A phenylalanine, the only aromatic residue in a largely helical patch of aliphatic, polar and charged side chains, marks the site considered here on UPF0435 protein STAPHY8AQ_30020, from the Terrabacteria group.

Target sequence: MATTNEEMITEIRQKLNIVNKALIDPDKFKDADQNEIKEIHQFVTSKDSFSPSEVTAIADALGELRQ

Starting sequence of the 81-residue minibinder: SERRLRRRIRKLLSKLDLSPRVIEEITDEVVEIHLNAKSREEARSLVRAALRIAFAGNVPPSLKAAAKRVIEEIIEVVLSQ

Folding the sequences together gives this model.
Amino acid sequence: MATTNEEMITEIRQKLNIVNKALIDPDKFKDADQNEIKEIHQFVTSKDSFSPSEVTAIADALGELRQ
Amino acid sequence: SERRLRRRIRKLLSKLDLSPRVIEEITDEVVEIHLNAKSREEARSLVRAALRIAFAGNVPPSLKAAAKRVIEEIIEVVLSQ
Repeated sequence: MATTNEEMITEIRQKLNIVNKALIDPDKFKDADQNEIKEIHQFVTSKDSFSPSEVTAIADALGELRQ
Repeated sequence: SERRLRRRIRKLLSKLDLSPRVIEEITDEVVEIHLNAKSREEARSLVRAALRIAFAGNVPPSLKAAAKRVIEEIIEVVLSQ
């Protein structure tokens, strides 16, 4: 299935169980590099669970891609 | 061998001002990806993502360019196994 940046970010946010959805806003990634988002998406979907520190690190890595 | 792979990964990570505990955690994760990946492309993608994520909170801004280079060097080491 072809997946847009926004769809991949939505799936990442859901997998991380982030309650504050503004923390990771799919609309902020429309112009981001799709291959970099795909790599993080693949990593996140490959794991069963995440510690709070891992969630923070993933959010930080995504923040670097937003701009 | 796995022992040689770990040594090479640790050496590359030592360039980035990372604590020994962080280096061991990253090395363990990269080796696990290497052992379980189903293709070279999967290993490349998962290792790059794992390193980018690990570095986002641990590598100071002055070392960001070095970190990008280290990511690609570690990938090359993994894929040469």

All structures and outcomes described here are computational predictions, untested by experiment. The binder lays its third helix across target Phe43, with salt bridges to the surrounding charged residues. Substitutions always refer to the binder, and each mutant is made from and compared with the parent sequence, meaning the best design up to that point.

If p.Arg3Asn is made, binding to the target is likely to be comparable. Neither arginine nor asparagine at this helix 1 position keeps contact with the target, and the parent sequence is retained.

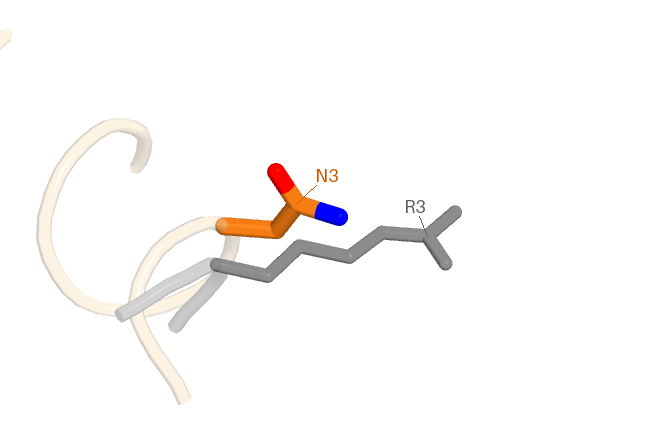
The p.Arg3Asn site, with the old side chain gray and the new one orange; target residues, blue in close-ups, are too distant to appear. These views use one predicted model apiece and draw its polar contacts as dashes; the text counts only contacts that most of the models share.

The p.Arg3Asn/p.Gly57Ala mutant is predicted to be a stronger binder than the parent sequence. Binder residue 3 remains out of contact. In helix 3, Gly57 only grazes target Asp60, whereas the new alanine rests against target Ala57. Since p.Arg3Asn alone is neutral, the gain probably comes from the alanine, whose methyl group adds nonpolar contact and may steady the helix. Both substitutions are carried forward.

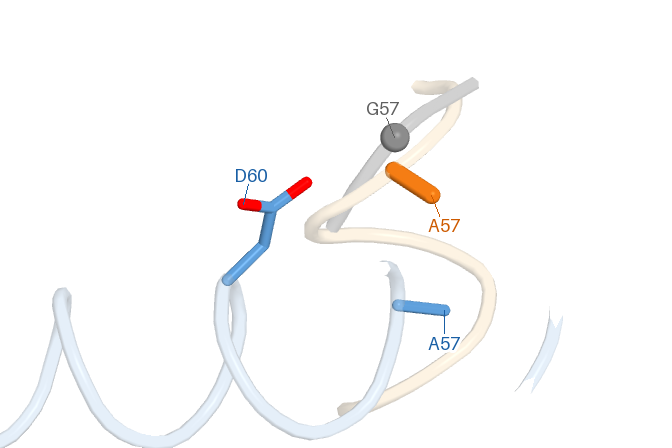
The p.Gly57Ala substitution beside target Ala57 and Asp60.

There is reason to expect that p.Leu46Asn/p.Lys64Arg makes binding much weaker. In the parent sequence, Leu46 of helix 3 lies against target Gln42 and Phe43, and Lys64 of helix 4 forms a salt bridge with target Glu64. The mutant cannot be placed reliably on the target. Arginine keeps the charge, while polar asparagine is a poor partner for a phenyl ring, but either change could be responsible.

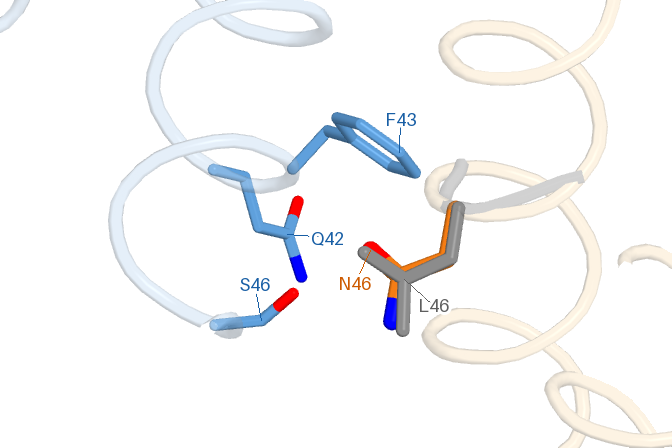
The p.Leu46Asn substitution, overlaid on the parent pose, with target Gln42, Phe43 and Ser46.

Introduced into the binder, p.Leu46Thr/p.Ala57Phe gives a predicted affinity that is severely compromised. No dependable bound arrangement emerges. Threonine may fall short of leucine's reach toward target Phe43, and phenylalanine may be too large for the space against target Ala57.

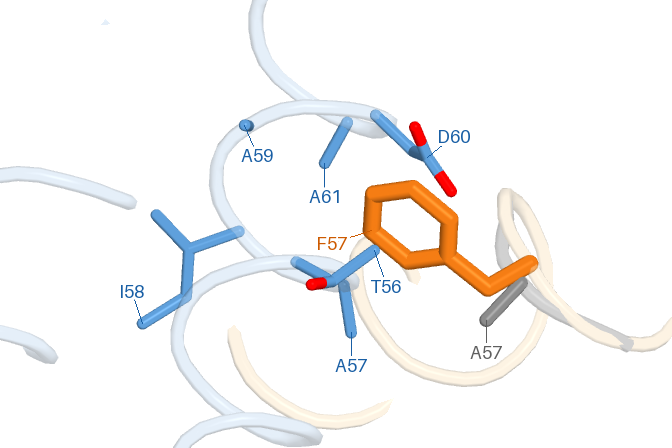
The p.Ala57Phe substitution, overlaid on the parent pose, with target residues Thr56 to Ala61.

If p.Ala56Lys is made, binding is likely to be far poorer. Binder Ala56, in helix 3, sits against target Asp60 and Ala61, and with lysine there the binding mode becomes uncertain. A positive charge might seem suited to this acidic neighborhood, so the loss suggests that the helices approach too closely for a long side chain.

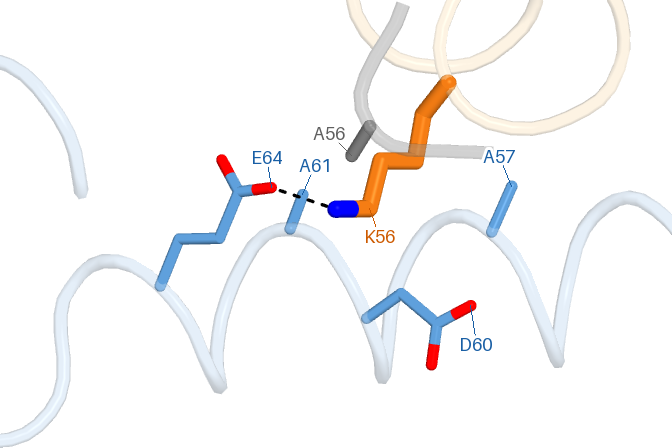
The p.Ala56Lys substitution with target Ala57, Asp60, Ala61 and Glu64.

The p.Arg48Glu/p.Ala50Leu mutant is modelled as a much weaker binder than the parent sequence. In helix 3, Arg48 ordinarily pairs with target Glu39 and Ala50 touches target Phe43. The mutant has no well-defined placement, which could reflect repulsion between glutamates, crowding of the ring by leucine, or both.

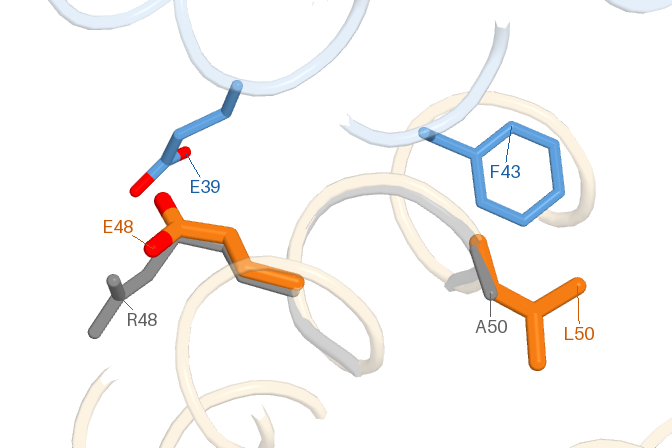
The p.Arg48Glu/p.Ala50Leu pair, overlaid on the parent pose, with target Glu39 and Phe43.

There is reason to expect that p.Glu42Met/p.Arg48Leu weakens binding greatly. Binder Glu42, also in helix 3, only brushes target Gln42, whereas binder Arg48 both packs and pairs with target Glu39. Leucine cannot form that salt bridge, a plausible cause of the unreliable docking, although the methionine may contribute.

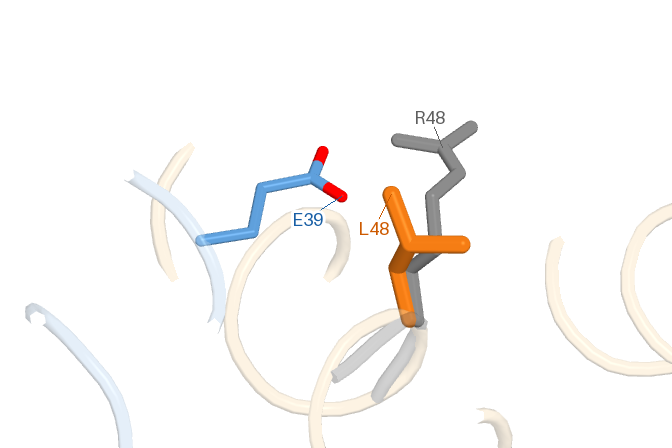
The p.Arg48Leu substitution, overlaid on the parent pose, with target Glu39.

Introduced into the binder, p.Glu29Asp gives a computed affinity that is sharply reduced. Glu29 extends from helix 2 to touch target Phe43 and form a salt bridge with target Lys47. Aspartate preserves the charge but is one methylene shorter, so the lack of a convincing complex suggests that reach, or glutamate's greater helix propensity, matters here.

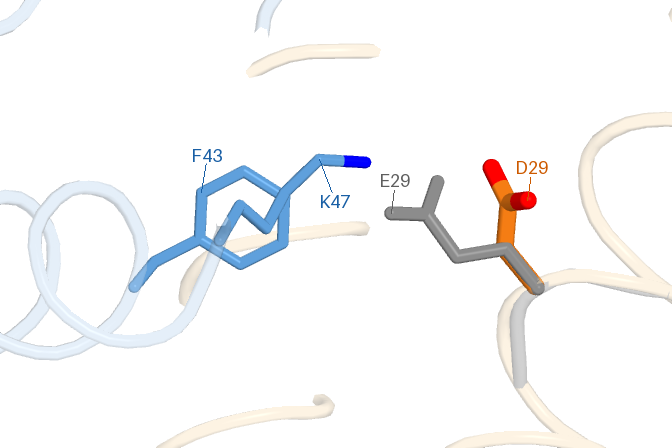
The p.Glu29Asp substitution, overlaid on the parent pose, with target Phe43 and Lys47.

If p.Ala49Ile/p.Ala50Met is made, binding is likely to be much poorer. Both helix 3 alanines lie against target Phe43, and binder Ala49 also meets target Glu39. The larger residues yield no trustworthy pose, perhaps because their bulk holds the helix away from the ring despite their hydrophobicity.

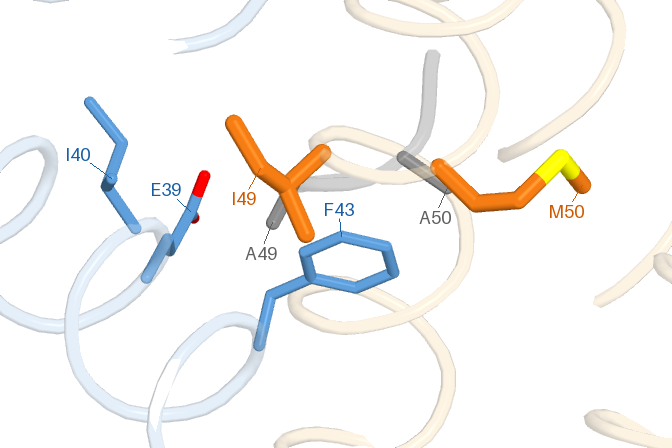
The p.Ala49Ile/p.Ala50Met pair with target Glu39, Ile40 and Phe43.

The p.Leu46Ser/p.Lys64Ile mutant is predicted to bind far more weakly than the parent sequence. Its position on the target is unresolved. Serine offers little of leucine's surface to target Gln42 and Phe43, and isoleucine has no charge to pair with target Glu64, so both changes may be costly.

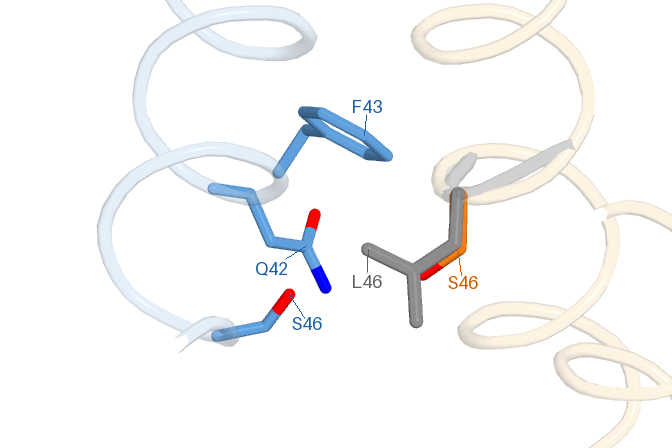
The p.Leu46Ser substitution, overlaid on the parent pose, with target Gln42, Phe43 and Ser46.

There is reason to expect that p.Ile71Arg makes binding stronger. Neither residue at this helix 4 position makes lasting contact with the target, but binder Arg52 now packs against target Leu65. A small adjustment of the binder's helices, or added positive charge near an acidic site, could be involved, though the contacts establish no mechanism. This mutant becomes the parent sequence.

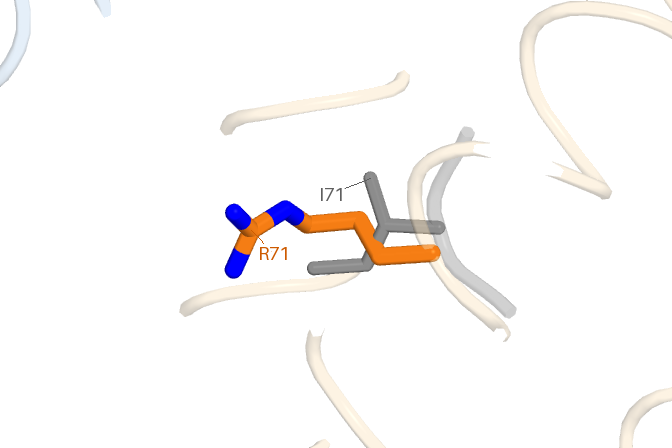
The p.Ile71Arg site, with no target residue near enough to draw.

Introduced into the binder, p.Ala49Lys gives a modelled affinity that is badly compromised. The alanine's fit against target Glu39 and Phe43 gives way to an ill-defined complex. Lysine could in principle pair with the glutamate, but space appears to matter more than charge at this position.

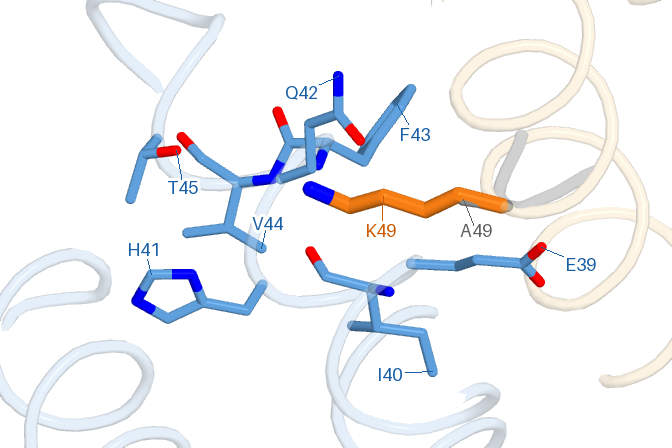
The p.Ala49Lys substitution, overlaid on the parent pose, with target residues Glu39 to Thr45.

If p.Glu76Asp is made, binding is likely to be about the same. This helix 4 residue has no persistent target contact in either form, which may explain why the shortening is tolerated here and not at binder Glu29. The substitution is not kept.

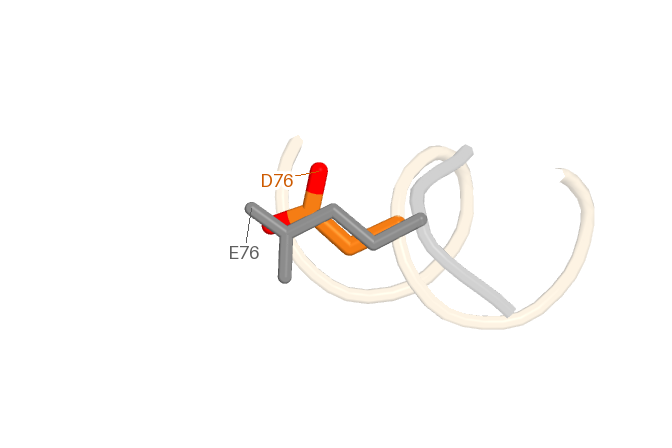
The p.Glu76Asp site, with no target residue near enough to draw.

The p.Ala49Ile/p.Lys64Thr mutant is expected to be a much weaker binder than the parent sequence. It finds no reliable seat on the target. A branched side chain replaces the methyl group next to target Glu39 and Phe43, and the charge facing target Glu64 disappears; the two effects cannot be separated.

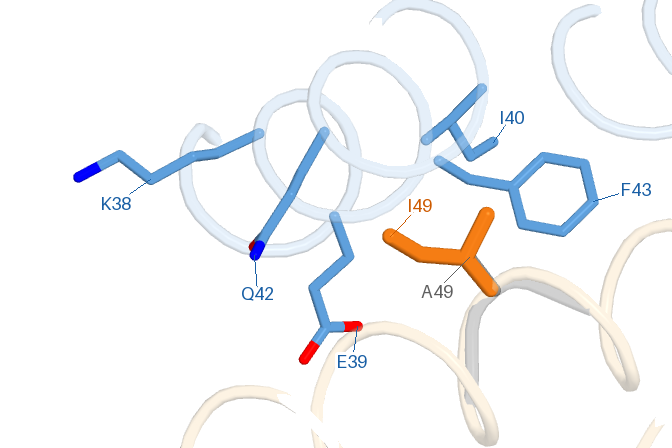
The p.Ala49Ile substitution, overlaid on the parent pose, with target residues including Glu39, Gln42 and Phe43.

There is reason to expect that p.Lys64Ile alone makes binding far weaker. Replacing the partner of target Glu64 is enough to leave the pose uncertain, even with binder Leu46 intact. This points to an important salt bridge, although isoleucine might also disturb helix 4.

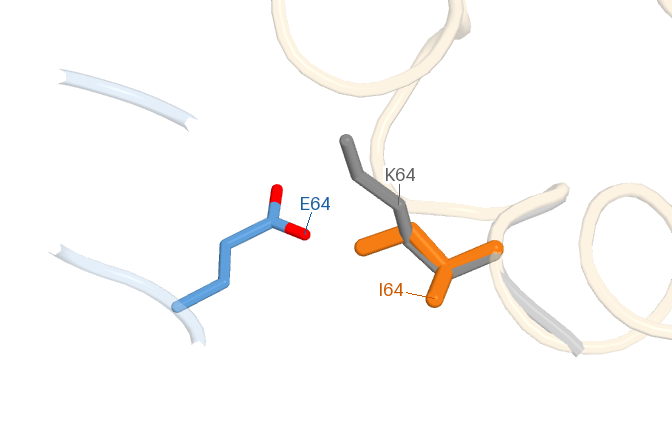
The p.Lys64Ile substitution, overlaid on the parent pose, with target Glu64.

Introduced into the binder, p.Leu46Tyr gives a predicted affinity that is greatly diminished. Leucine's packing against target Gln42 and Phe43 is not replaced by any credible aromatic pairing, as the docking itself becomes doubtful. Together with the earlier double mutants, this suggests that the position is selective for leucine's size and shape.

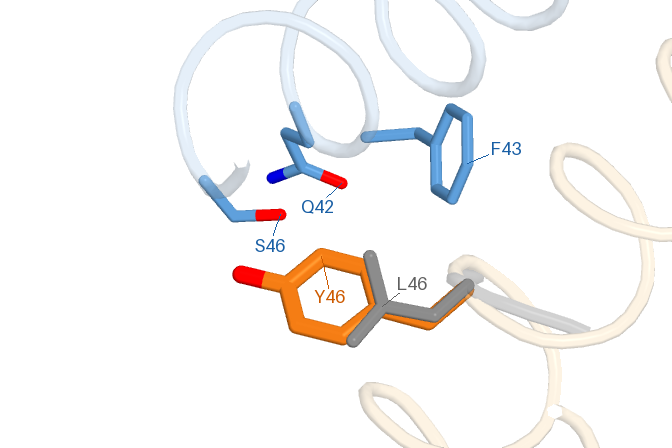
The p.Leu46Tyr substitution with target Gln42, Phe43 and Ser46.

If p.Arg52Lys/p.Ala56Gln is made, binding is likely to be far poorer. In the parent sequence, Arg52 of helix 3 forms a salt bridge with target Glu36 and lies against target Ile40 and Leu65. The mutant lacks a clear binding mode. Lysine keeps the charge without the flat guanidinium group, while glutamine may crowd target Asp60 and Ala61, as proposed for p.Ala56Lys, so neither can be singled out.

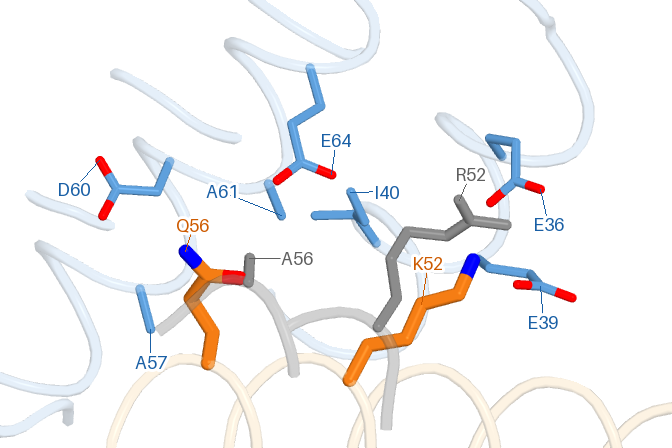
The p.Arg52Lys/p.Ala56Gln pair with target residues including Glu36, Ile40, Asp60 and Ala61.

The p.Leu46Ser/p.Arg48Asn mutant is computed to be a much weaker binder than the parent sequence. Its orientation on the target is unsettled. These shorter, neutral polar residues would be expected to give up both the nonpolar cover of target Phe43 and the salt bridge to target Glu39.

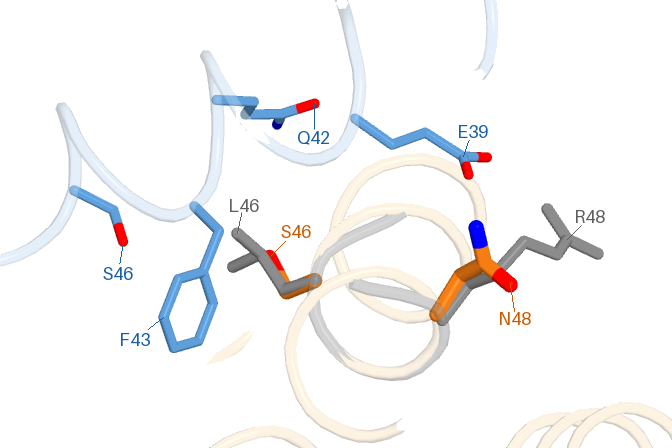
The p.Leu46Ser/p.Arg48Asn pair, overlaid on the parent pose, with target Glu39, Gln42, Phe43 and Ser46.

There is reason to expect that p.Asp17Gly/p.Ile75Val makes binding stronger. Binder residue 17 lies in a loop and residue 75 in helix 4, and neither steadily touches the target before or after, so contacts do not explain the gain. Glycine may ease the turn and removes a negative charge, while valine may alter internal packing. Both substitutions are kept.

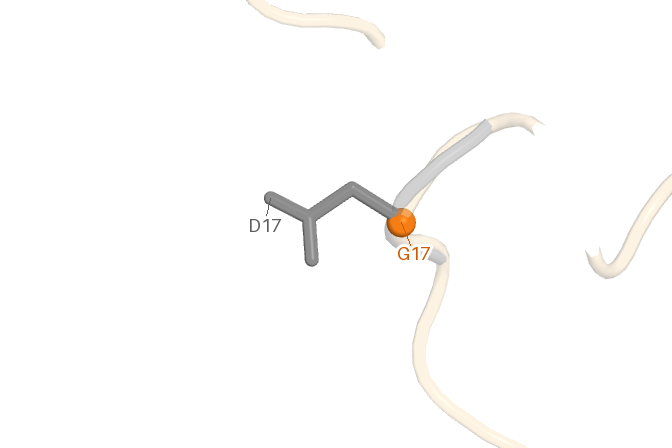
The p.Asp17Gly site, with no target residue near enough to draw.

The best design overall is p.Arg3Asn/p.Asp17Gly/p.Gly57Ala/p.Ile71Arg/p.Ile75Val. It is predicted to bind far better than the starting design, and its interface is modelled with confidence.

Final sequence: SENRLRRRIRKLLSKLGLSPRVIEEITDEVVEIHLNAKSREEARSLVRAALRIAFAANVPPSLKAAAKRVREEIVEVVLSQ

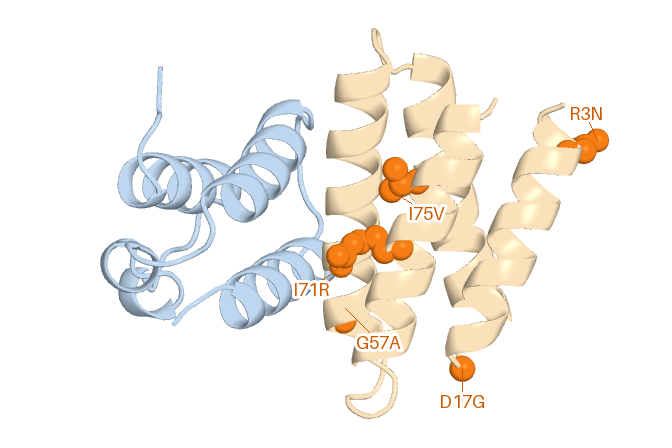
The whole final complex, with the target pale blue, the binder pale orange and side chains that differ from the start as orange spheres.

For this target, the predictions favor a binder helix that fits closely over target Phe43. Binder Leu46, Ala49, Ala50 and Ile53 surround the ring, with Ile53 also reaching target Ala57 and Ile58, and binder Ser45 hydrogen-bonds to target Gln42; neither Ser45 nor Ile53 is varied here. The preferred binder side chains are leucine at 46 and alanine at 49, 56 and 57, and probably at 50, where the evidence comes only from double mutants.

Around this center, the predictions favor positive charges on binder Arg48, Arg52 and Lys64, facing target Glu39, Glu36 and Glu64, respectively. Glutamate is also preferred to aspartate at binder position 29, although its contacts with target Phe43 and Lys47 are not among those of the final interface. The changes to avoid are enlarging the interface alanines, even with a complementary charge, replacing Leu46 with a polar or aromatic residue, and removing the salt bridges. Apart from the alanine at binder position 57, the predicted gains come from outside the contact surface, which favors preserving that surface and varying the scaffold behind it.